The target is an ATPase with chaperone activity from Burkholderiales, possibly a single domain of it.

Target sequence: MNDSITLPASFVSLYQPEGRTRPELPLREIAERHELCEDMAQMLAEPARALPLALGITEADVLERMHAVAGADDTGLSPAEATWVVRRLAELLGWPDPGA

Starting minibinder sequence: QSDAGLTPEQRRRRDRLIKYQLKFDLLLFKEFVEAADREEKRRLVREFKELLAGYTPGEREAARRVLATAQRVVAEVEAAL

Backbone model:
């Protein structure tokens, strides 16, 4: 079933400790995590797009605040996953990568 | 949004997204209130209450704990005005 799942290398690498090539989780579980993170990034993109103009703040300021949302304890995301969400969000918006 | 016709997996996904949206809205409310004067705080409280009132019963159940927190936060801001 792996061949029906296409995962970004950047996401899979979150589960590959210290230069290992094999992830610490089964690929199916990583795919479930990716769907969660992608869903969150996609959901945040539309509301975030208007915020720099509406609030008079920078795109980087918005992404910092989105990082706080993604990293909240009850989201169920790890710190690494929350960082990935914010970088994915920047990509969706066409904003500079925050480099988290 | 209605539960009708959703699989358990689709319902879980919808509920998760509702919860994230409310967390985002609460974060924005807190950020705007922090910078606002008294008149602007009254406007923000009114608008946030209207946002919260727009949730359907299913959405309220999906985000029950976050919604309770949001209602407490808005009440605290209002009481301090």
């Amino acid at each position: 079933m792996n061949d029906s799942i296409t995962l970004p290398a950047s996401f899979v690498s979150l589960y590959q400790p210290e230069g290992r090539t094999r992830p610490e989780l089964p690929l199916r579980e990583i795919a479930e995590r990716h769907e969660l993170c992608e869903d969150m990034a996609q959901m945040l993109a539309e509301p975030a797009r208007a915020l720099p103009l509406a609030l008079g703040i920078t795109e980087a300021d918005v992404l910092e605040r989105m990082h706080a949302v993604a990293g909240a304890d009850d989201t169920g995301l790890s710190p690494a996953e929350a960082t990935w969400v914010v970088r994915r969000l920047a990509e969706l918006l066409g904003w500079p990568d925050p480099g988290a | 949004q209605s539960d009708a016709g959703l699989t358990p997996e689709q319902r879980r996904r919808r509920d998760r997204l509702i919860k994230y949206q409310l967390k985002f809205d609460l974060l924005l409310f807190k950020e705007f209130v922090e910078a606002a004067d008294r008149e602007e705080k009254r406007r923000l409280v009114r608008e946030f209450k209207e946002l919260l009132a727009g949730y359907t019963p299913g959405e309220r159940e999906a985000a029950r704990r976050v919604l309770a927190t949001a209602q407490r936060v808005v009440a605290e801001v209002e009481a301090a005005l």

All structures and outcomes here are computed rather than measured, so real binding may differ.

## Step 1: E31M

Once E31M is made, the predicted interaction with the target stays about as strong as in the starting design. Binder E31, on helix 1, lies against target R65 and forms a salt bridge with it. Methionine gives up the charge pairing but still rests on R65 and also reaches target L55. The added nonpolar contact may offset the lost salt bridge. The starting design stays in place.

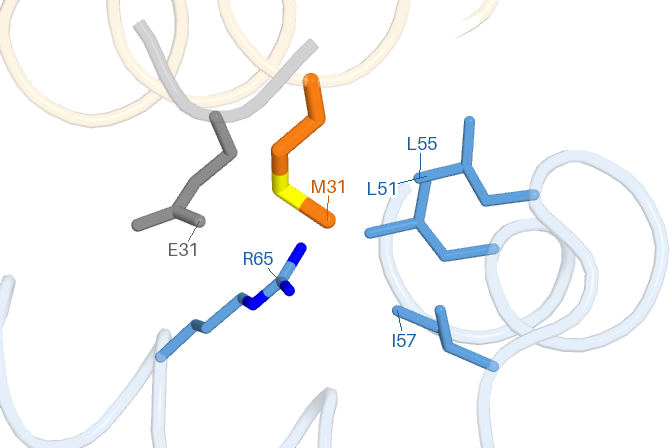
E31M beside target L51, L55, I57 and R65, with the old side chain in gray, the new one in orange and target residues in blue. Only one of the repeated predictions is pictured each time, with dashes for its possible hydrogen bonds; the text goes by what most predictions agree on, which may be fewer bonds.

## Step 2: Y20N + L27Y

Y20N + L27Y, compared with the starting design, is predicted to reduce affinity. Binder Y20 covers target L36, M40, M43 and T75 and hydrogen bonds to the T75 backbone, while binder L27 leans on target R65. The mutant cannot be placed reliably on the target. Asparagine may be too small and polar for that patch, or tyrosine too bulky at 27, and neither is kept.

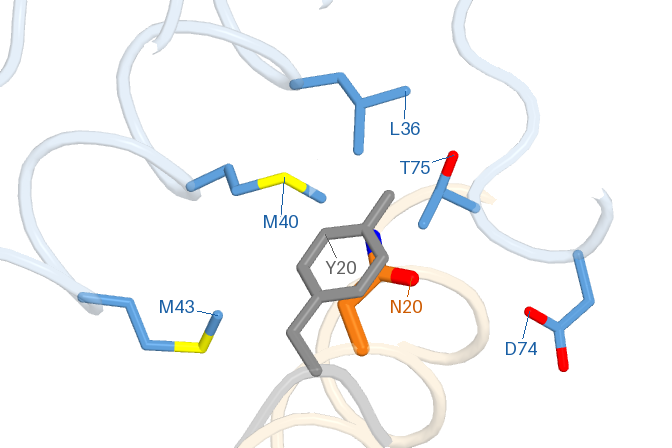
Y20N with target L36, M40, M43, D74 and T75.

## Step 3: R16V

Applied to the best design so far, R16V is expected to be binding-neutral. Binder R16 touches target L36, whereas the shorter valine finds no lasting partner and the binder sits differently. That contact seems dispensable here, though the changed pose clouds the comparison. The arginine stays.

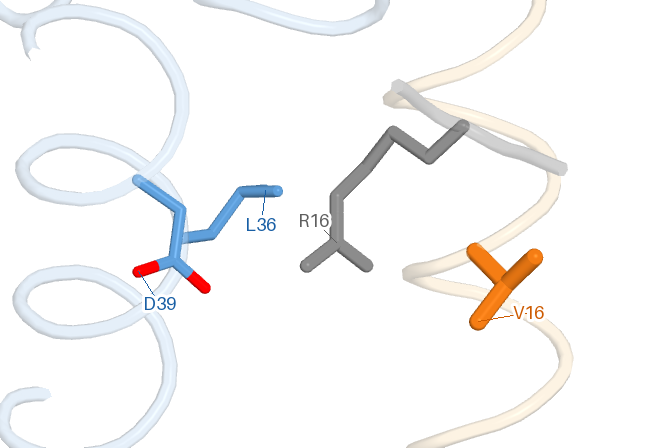
R16V near target L36 and D39.

## Step 4: F24Q

With F24Q in place, the modelled interaction is weakened. Binder F24 sits among target L44, P47, L51 and M66, all nonpolar, and the glutamine variant has no dependable binding pose. A likely reason is that an amide would shed water here with little chance of forming replacement hydrogen bonds. The mutation is dropped.

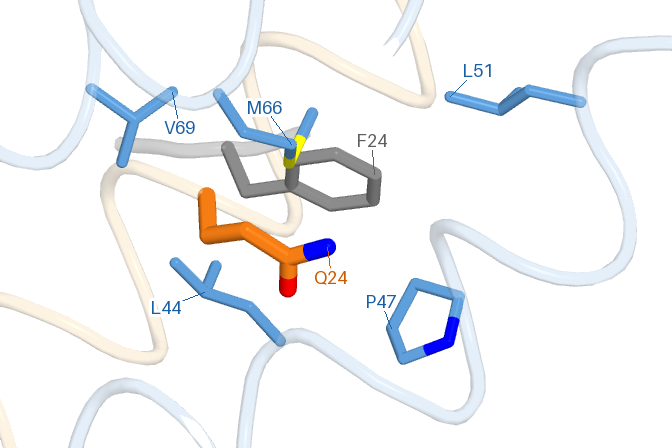
F24Q among target L44, P47, L51, M66 and V69.

## Step 5: V66R

V66R is predicted to leave affinity about where it is. Binder position 66, on helix 3, only grazes target D74 with either side chain, so the arginine gains no salt bridge. The pose shifts: binder F24 picks up target V69 and binder F32 picks up target L51, while binder R16 and K23 come away from target L36 and T75, respectively. These changes may roughly cancel, and V66 is retained.

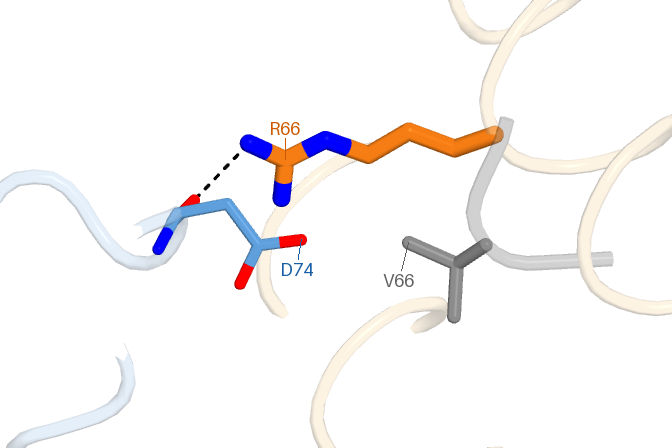
V66R near target D74.

## Step 6: K23I

Applied to the best design so far, K23I strongly favors predicted binding. Binder K23 forms a salt bridge with target D74 and touches T75. Isoleucine keeps contact with both and adds target V69. Elsewhere, binder R16 gains a salt bridge to target E35, and binder Y20 meets target D39 and moves its hydrogen bond from the backbone of target T75 to that of L36.

An exposed salt bridge is often worth little because water competes for both charges. A branched nonpolar side chain plausibly seats this part of the helix better. K23I is carried forward.

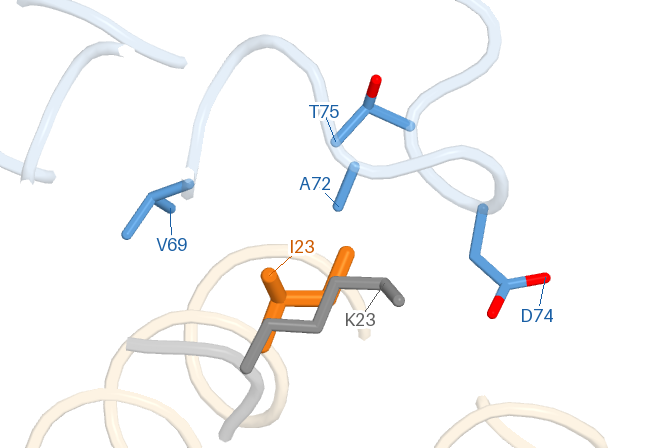
K23I with target V69, A72, D74 and T75.

## Step 7: L17N + I23L

Once L17N + I23L is made, the computed interaction is weaker than in the K23I design. Binder L17 rests on target D39, and asparagine keeps that contact, hydrogen bonds to D39 and reaches target M43. Leucine at 23 holds on to target D74 and T75 but misses V69. Binder Y20 gains target M43 while losing its D39 contact and its hydrogen bond to L36.

The cost could come from leucine's different shape, from partly burying a polar asparagine, or both. The new hydrogen bond does not rescue the pair, which is dropped.

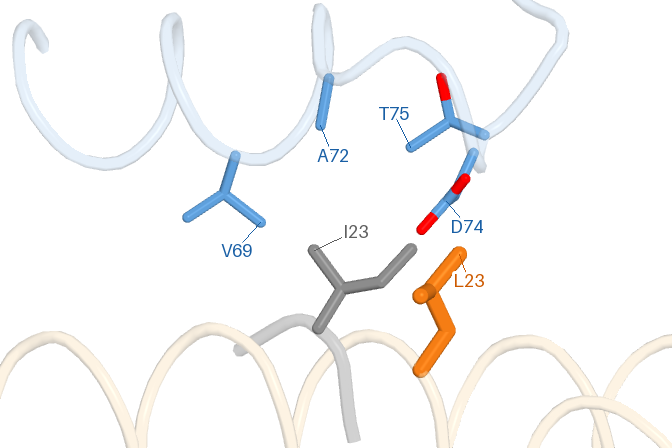
I23L with target V69, A72, D74 and T75.

## Step 8: K19Y + Y20M

K19Y + Y20M, compared with the best design so far, is predicted to reduce affinity sharply. Binder K19 lies against target D74 and hydrogen bonds to its backbone. Binder Y20 bonds to the backbone of target L36 and contacts D39, M40 and T75. No convincing pose remains after the change. Methionine cannot replace the tyrosine's hydrogen bond, which may matter, but losing the lysine could matter too. Both original residues stay.

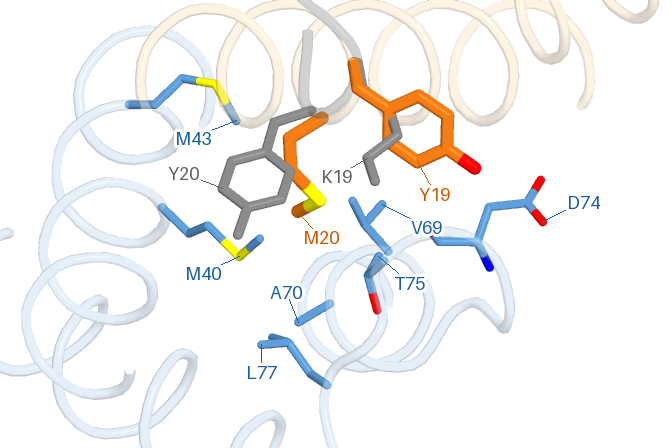
K19Y + Y20M with target M40, M43, V69, D74 and T75.

## Step 9: R13V + R16L

Applied to the K23I design, R13V + R16L heavily disfavors modelled binding. Binder R13 pairs with target D39, and binder R16 pairs with target E35 and D39 while touching L36. With both arginines replaced, the binder's placement becomes uncertain, probably because this acidic patch is left without its positive partners. The pair is not kept.

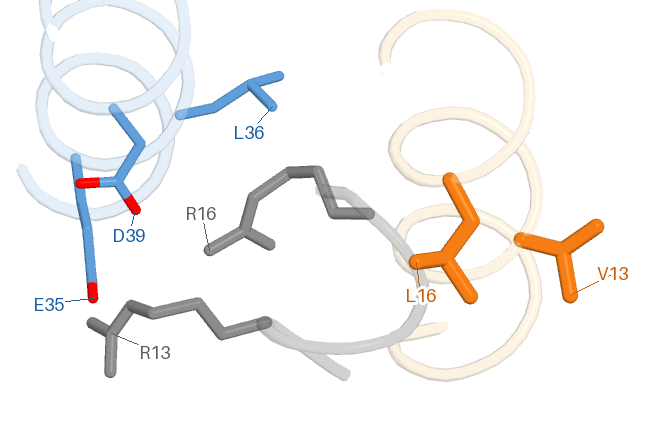
R13V + R16L facing target E35, L36 and D39.

## Step 10: R16K + K19E

After R16K + K19E, the predicted interaction is badly undermined, and no reliable pose emerges. Lysine keeps the charge at binder position 16 but may not span target E35 and D39 as arginine does. Glutamate at 19 cannot donate the lysine's hydrogen bond to the backbone of target D74, and it brings a negative charge near that aspartate. The charge reversal is a plausible cause, but it is not tested alone. Neither mutation is kept.

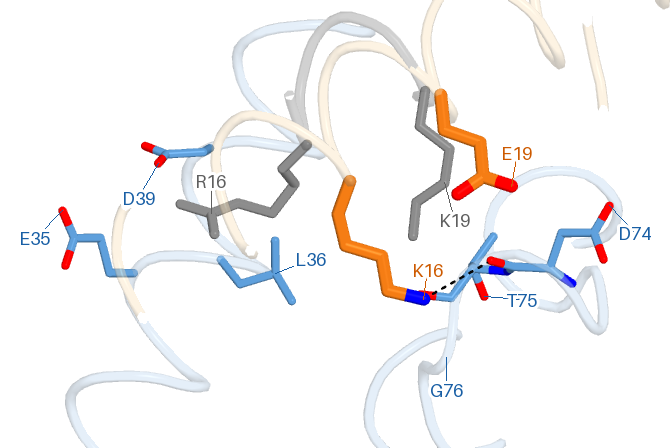
R16K + K19E with target E35, L36, D39, D74 and T75.

## Step 11: E31A

E31A, compared with the best design so far, is expected to reduce affinity greatly. Alanine loses the salt bridge to target R65 and nearly all contact with it, and binder F24 loses touch with target V69. Methionine also removed this charge in step 1, in the starting design, with no clear penalty. Together these suggest that position 31 needs reach more than it needs charge. E31A is dropped.

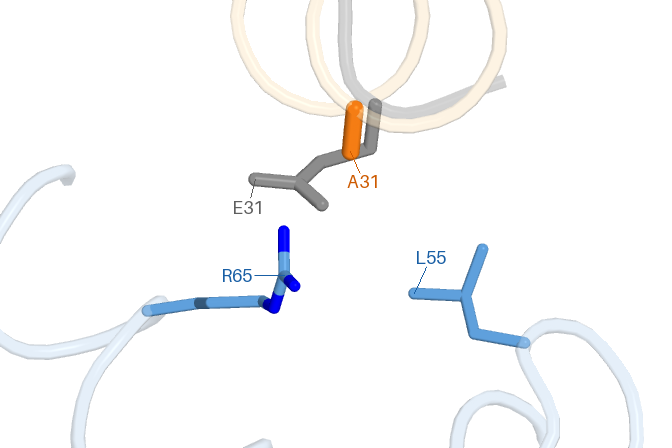
E31A beside target L55 and R65.

## Step 12: Y20L

Applied to the best design so far, Y20L strongly disfavors predicted binding. Leucine contacts target M40, M43 and T75 but lacks the tyrosine's contact with D39 and its hydrogen bond to the L36 backbone. Binder R16 loses its salt bridges to target E35 and D39, bonds to the T75 backbone and ends up near target R33, a like charge. Binder E9 similarly approaches target E32, and binder I23 leaves target D74.

Since a single mutation does all this, the tyrosine appears to help align the surrounding interface. Y20 stays.

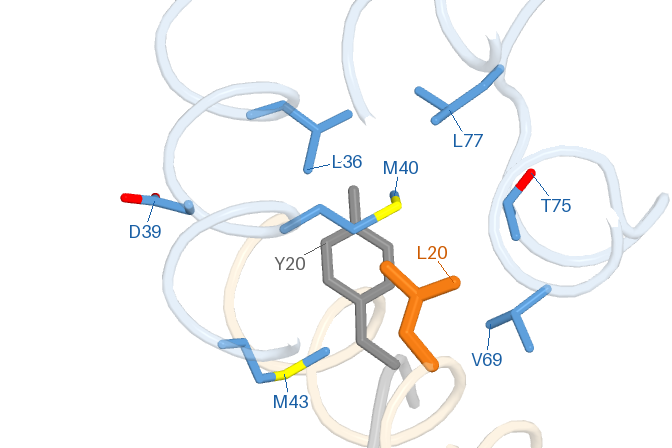
Y20L with target L36, D39, M40, M43 and T75.

## Step 13: Y20W + E31A

Once Y20W + E31A is made, the modelled interaction is much weaker. Tryptophan spreads over target L36, D39, M40, M43 and T75, hydrogen bonding to the backbone of T75 instead of L36. Binder A31 scarcely reaches target R65, binder R16 loses its salt bridge to target E35, and binder L17 leaves target D39. E31A is already very costly alone, so this shows only that tryptophan does not make up for it. The pair is discarded.

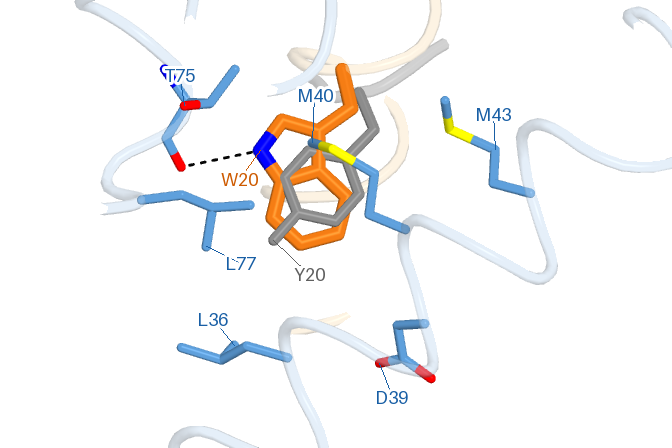
Y20W with target L36, D39, M40, M43, T75 and L77.

## Step 14: R13Y

R13Y, compared with the best design so far, is predicted to cause a large loss of affinity. Binder R13 lies against target D39 in a salt bridge, and the tyrosine variant has no well-defined pose. A neutral ring cannot supply that charge pairing, so, in line with step 9, the acidic patch seems to want a positive residue here. R13 is retained.

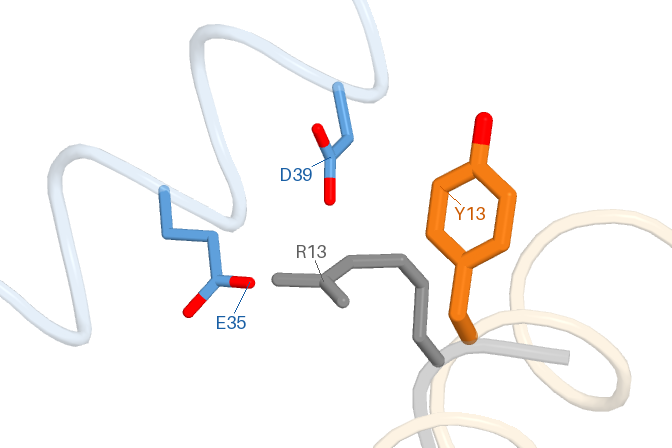
R13Y facing target E35 and D39.

## Step 15: L28M + E31M

Applied to the K23I design, L28M + E31M favors predicted binding. Binder position 28 switches from target L51 to M66, and binder M31 stays against target R65 without the salt bridge. Binder I23 loses target V69, and binder F24 loses target L51, so the contacts alone do not explain the gain.

Flexible methionines may simply fit this surface better. E31M was neutral in step 1, which hints at a role for L28M, but that comparison lacked K23I. Both mutations are carried forward.

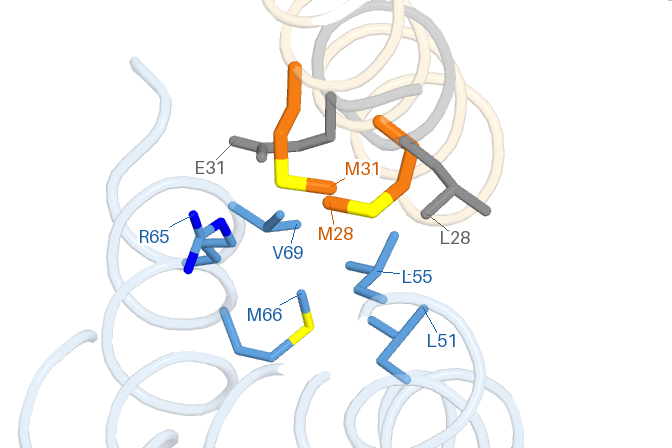
L28M + E31M with target L51, L55, R65, M66 and V69.

## Step 16: F24I + A35H

Once F24I + A35H is added to the best design so far, the predicted interaction is strengthened. Binder F24 contacts target L44, P47, M66 and V69, while isoleucine keeps L44 and P47 and trades the others for M43. Binder H35 reaches target L55, where alanine had no lasting contact. Binder L17, Y20 and Q21 also close onto target M43, and Y20 leaves target T75.

The smaller residue at 24 may let the helix settle toward M43 while histidine extends the interface, but their contributions cannot be separated. Both are kept.

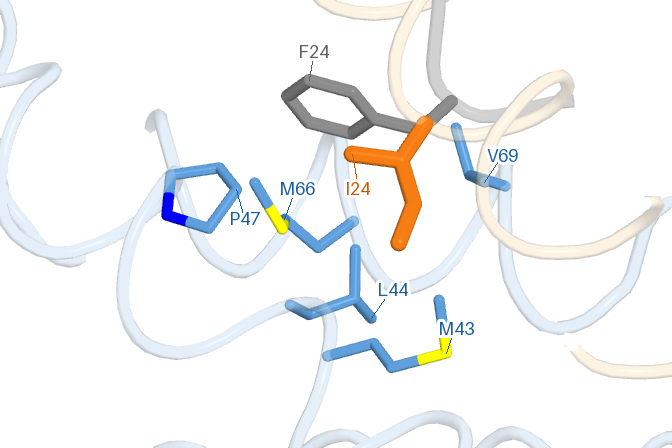
F24I among target M43, L44, P47, M66 and V69.

## The best design and what the target wants

The best design overall carries K23I + F24I + L28M + E31M + A35H. It is predicted to bind far better than the starting design, with a confidently modelled interface.

Final sequence: QSDAGLTPEQRRRRDRLIKYQLIIDLLMFKMFVEHADREEKRRLVREFKELLAGYTPGEREAARRVLATAQRVVAEVEAAL

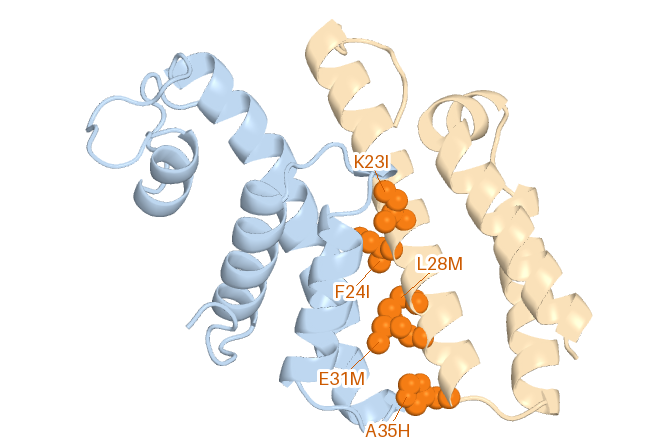
The whole final complex, with the target in pale blue, the binder in pale orange and the side chains that differ from the start as orange spheres.

The predictions favor a binder that works almost entirely through helix 1, with positive charge at one end of its binding face. Arginines at binder positions 13 and 16 pair with target E35 and D39. The evidence is firmer for R13, since the starting design tolerates valine at 16. Next come binder K19 and Y20, which hydrogen bond to the backbones of target D74 and L36, respectively. No variant that replaces Y20 holds up, although only leucine is tested alone.

Further along, the predictions favor nonpolar side chains. Binder I23, against target D74 and T75, gives the clearest gain from a single mutation. Position 24 suits a hydrophobic residue, with isoleucine facing target M43, L44 and P47. Binder L27 covers target R65, M66 and V69, and binder M28, M31, F32 and H35 line the target surface from P47 to L55. Position 31 appears to need a long side chain against target R65, whose salt bridge partner in the final design is binder E34.

On these predictions, avoid removing the charge at binder position 13, swapping Y20 for leucine, putting a polar residue such as glutamine at 24, or trimming 31 to alanine. An acid at 19 and the L17N + I23L combination also look unfavorable, though that evidence comes only from paired mutations.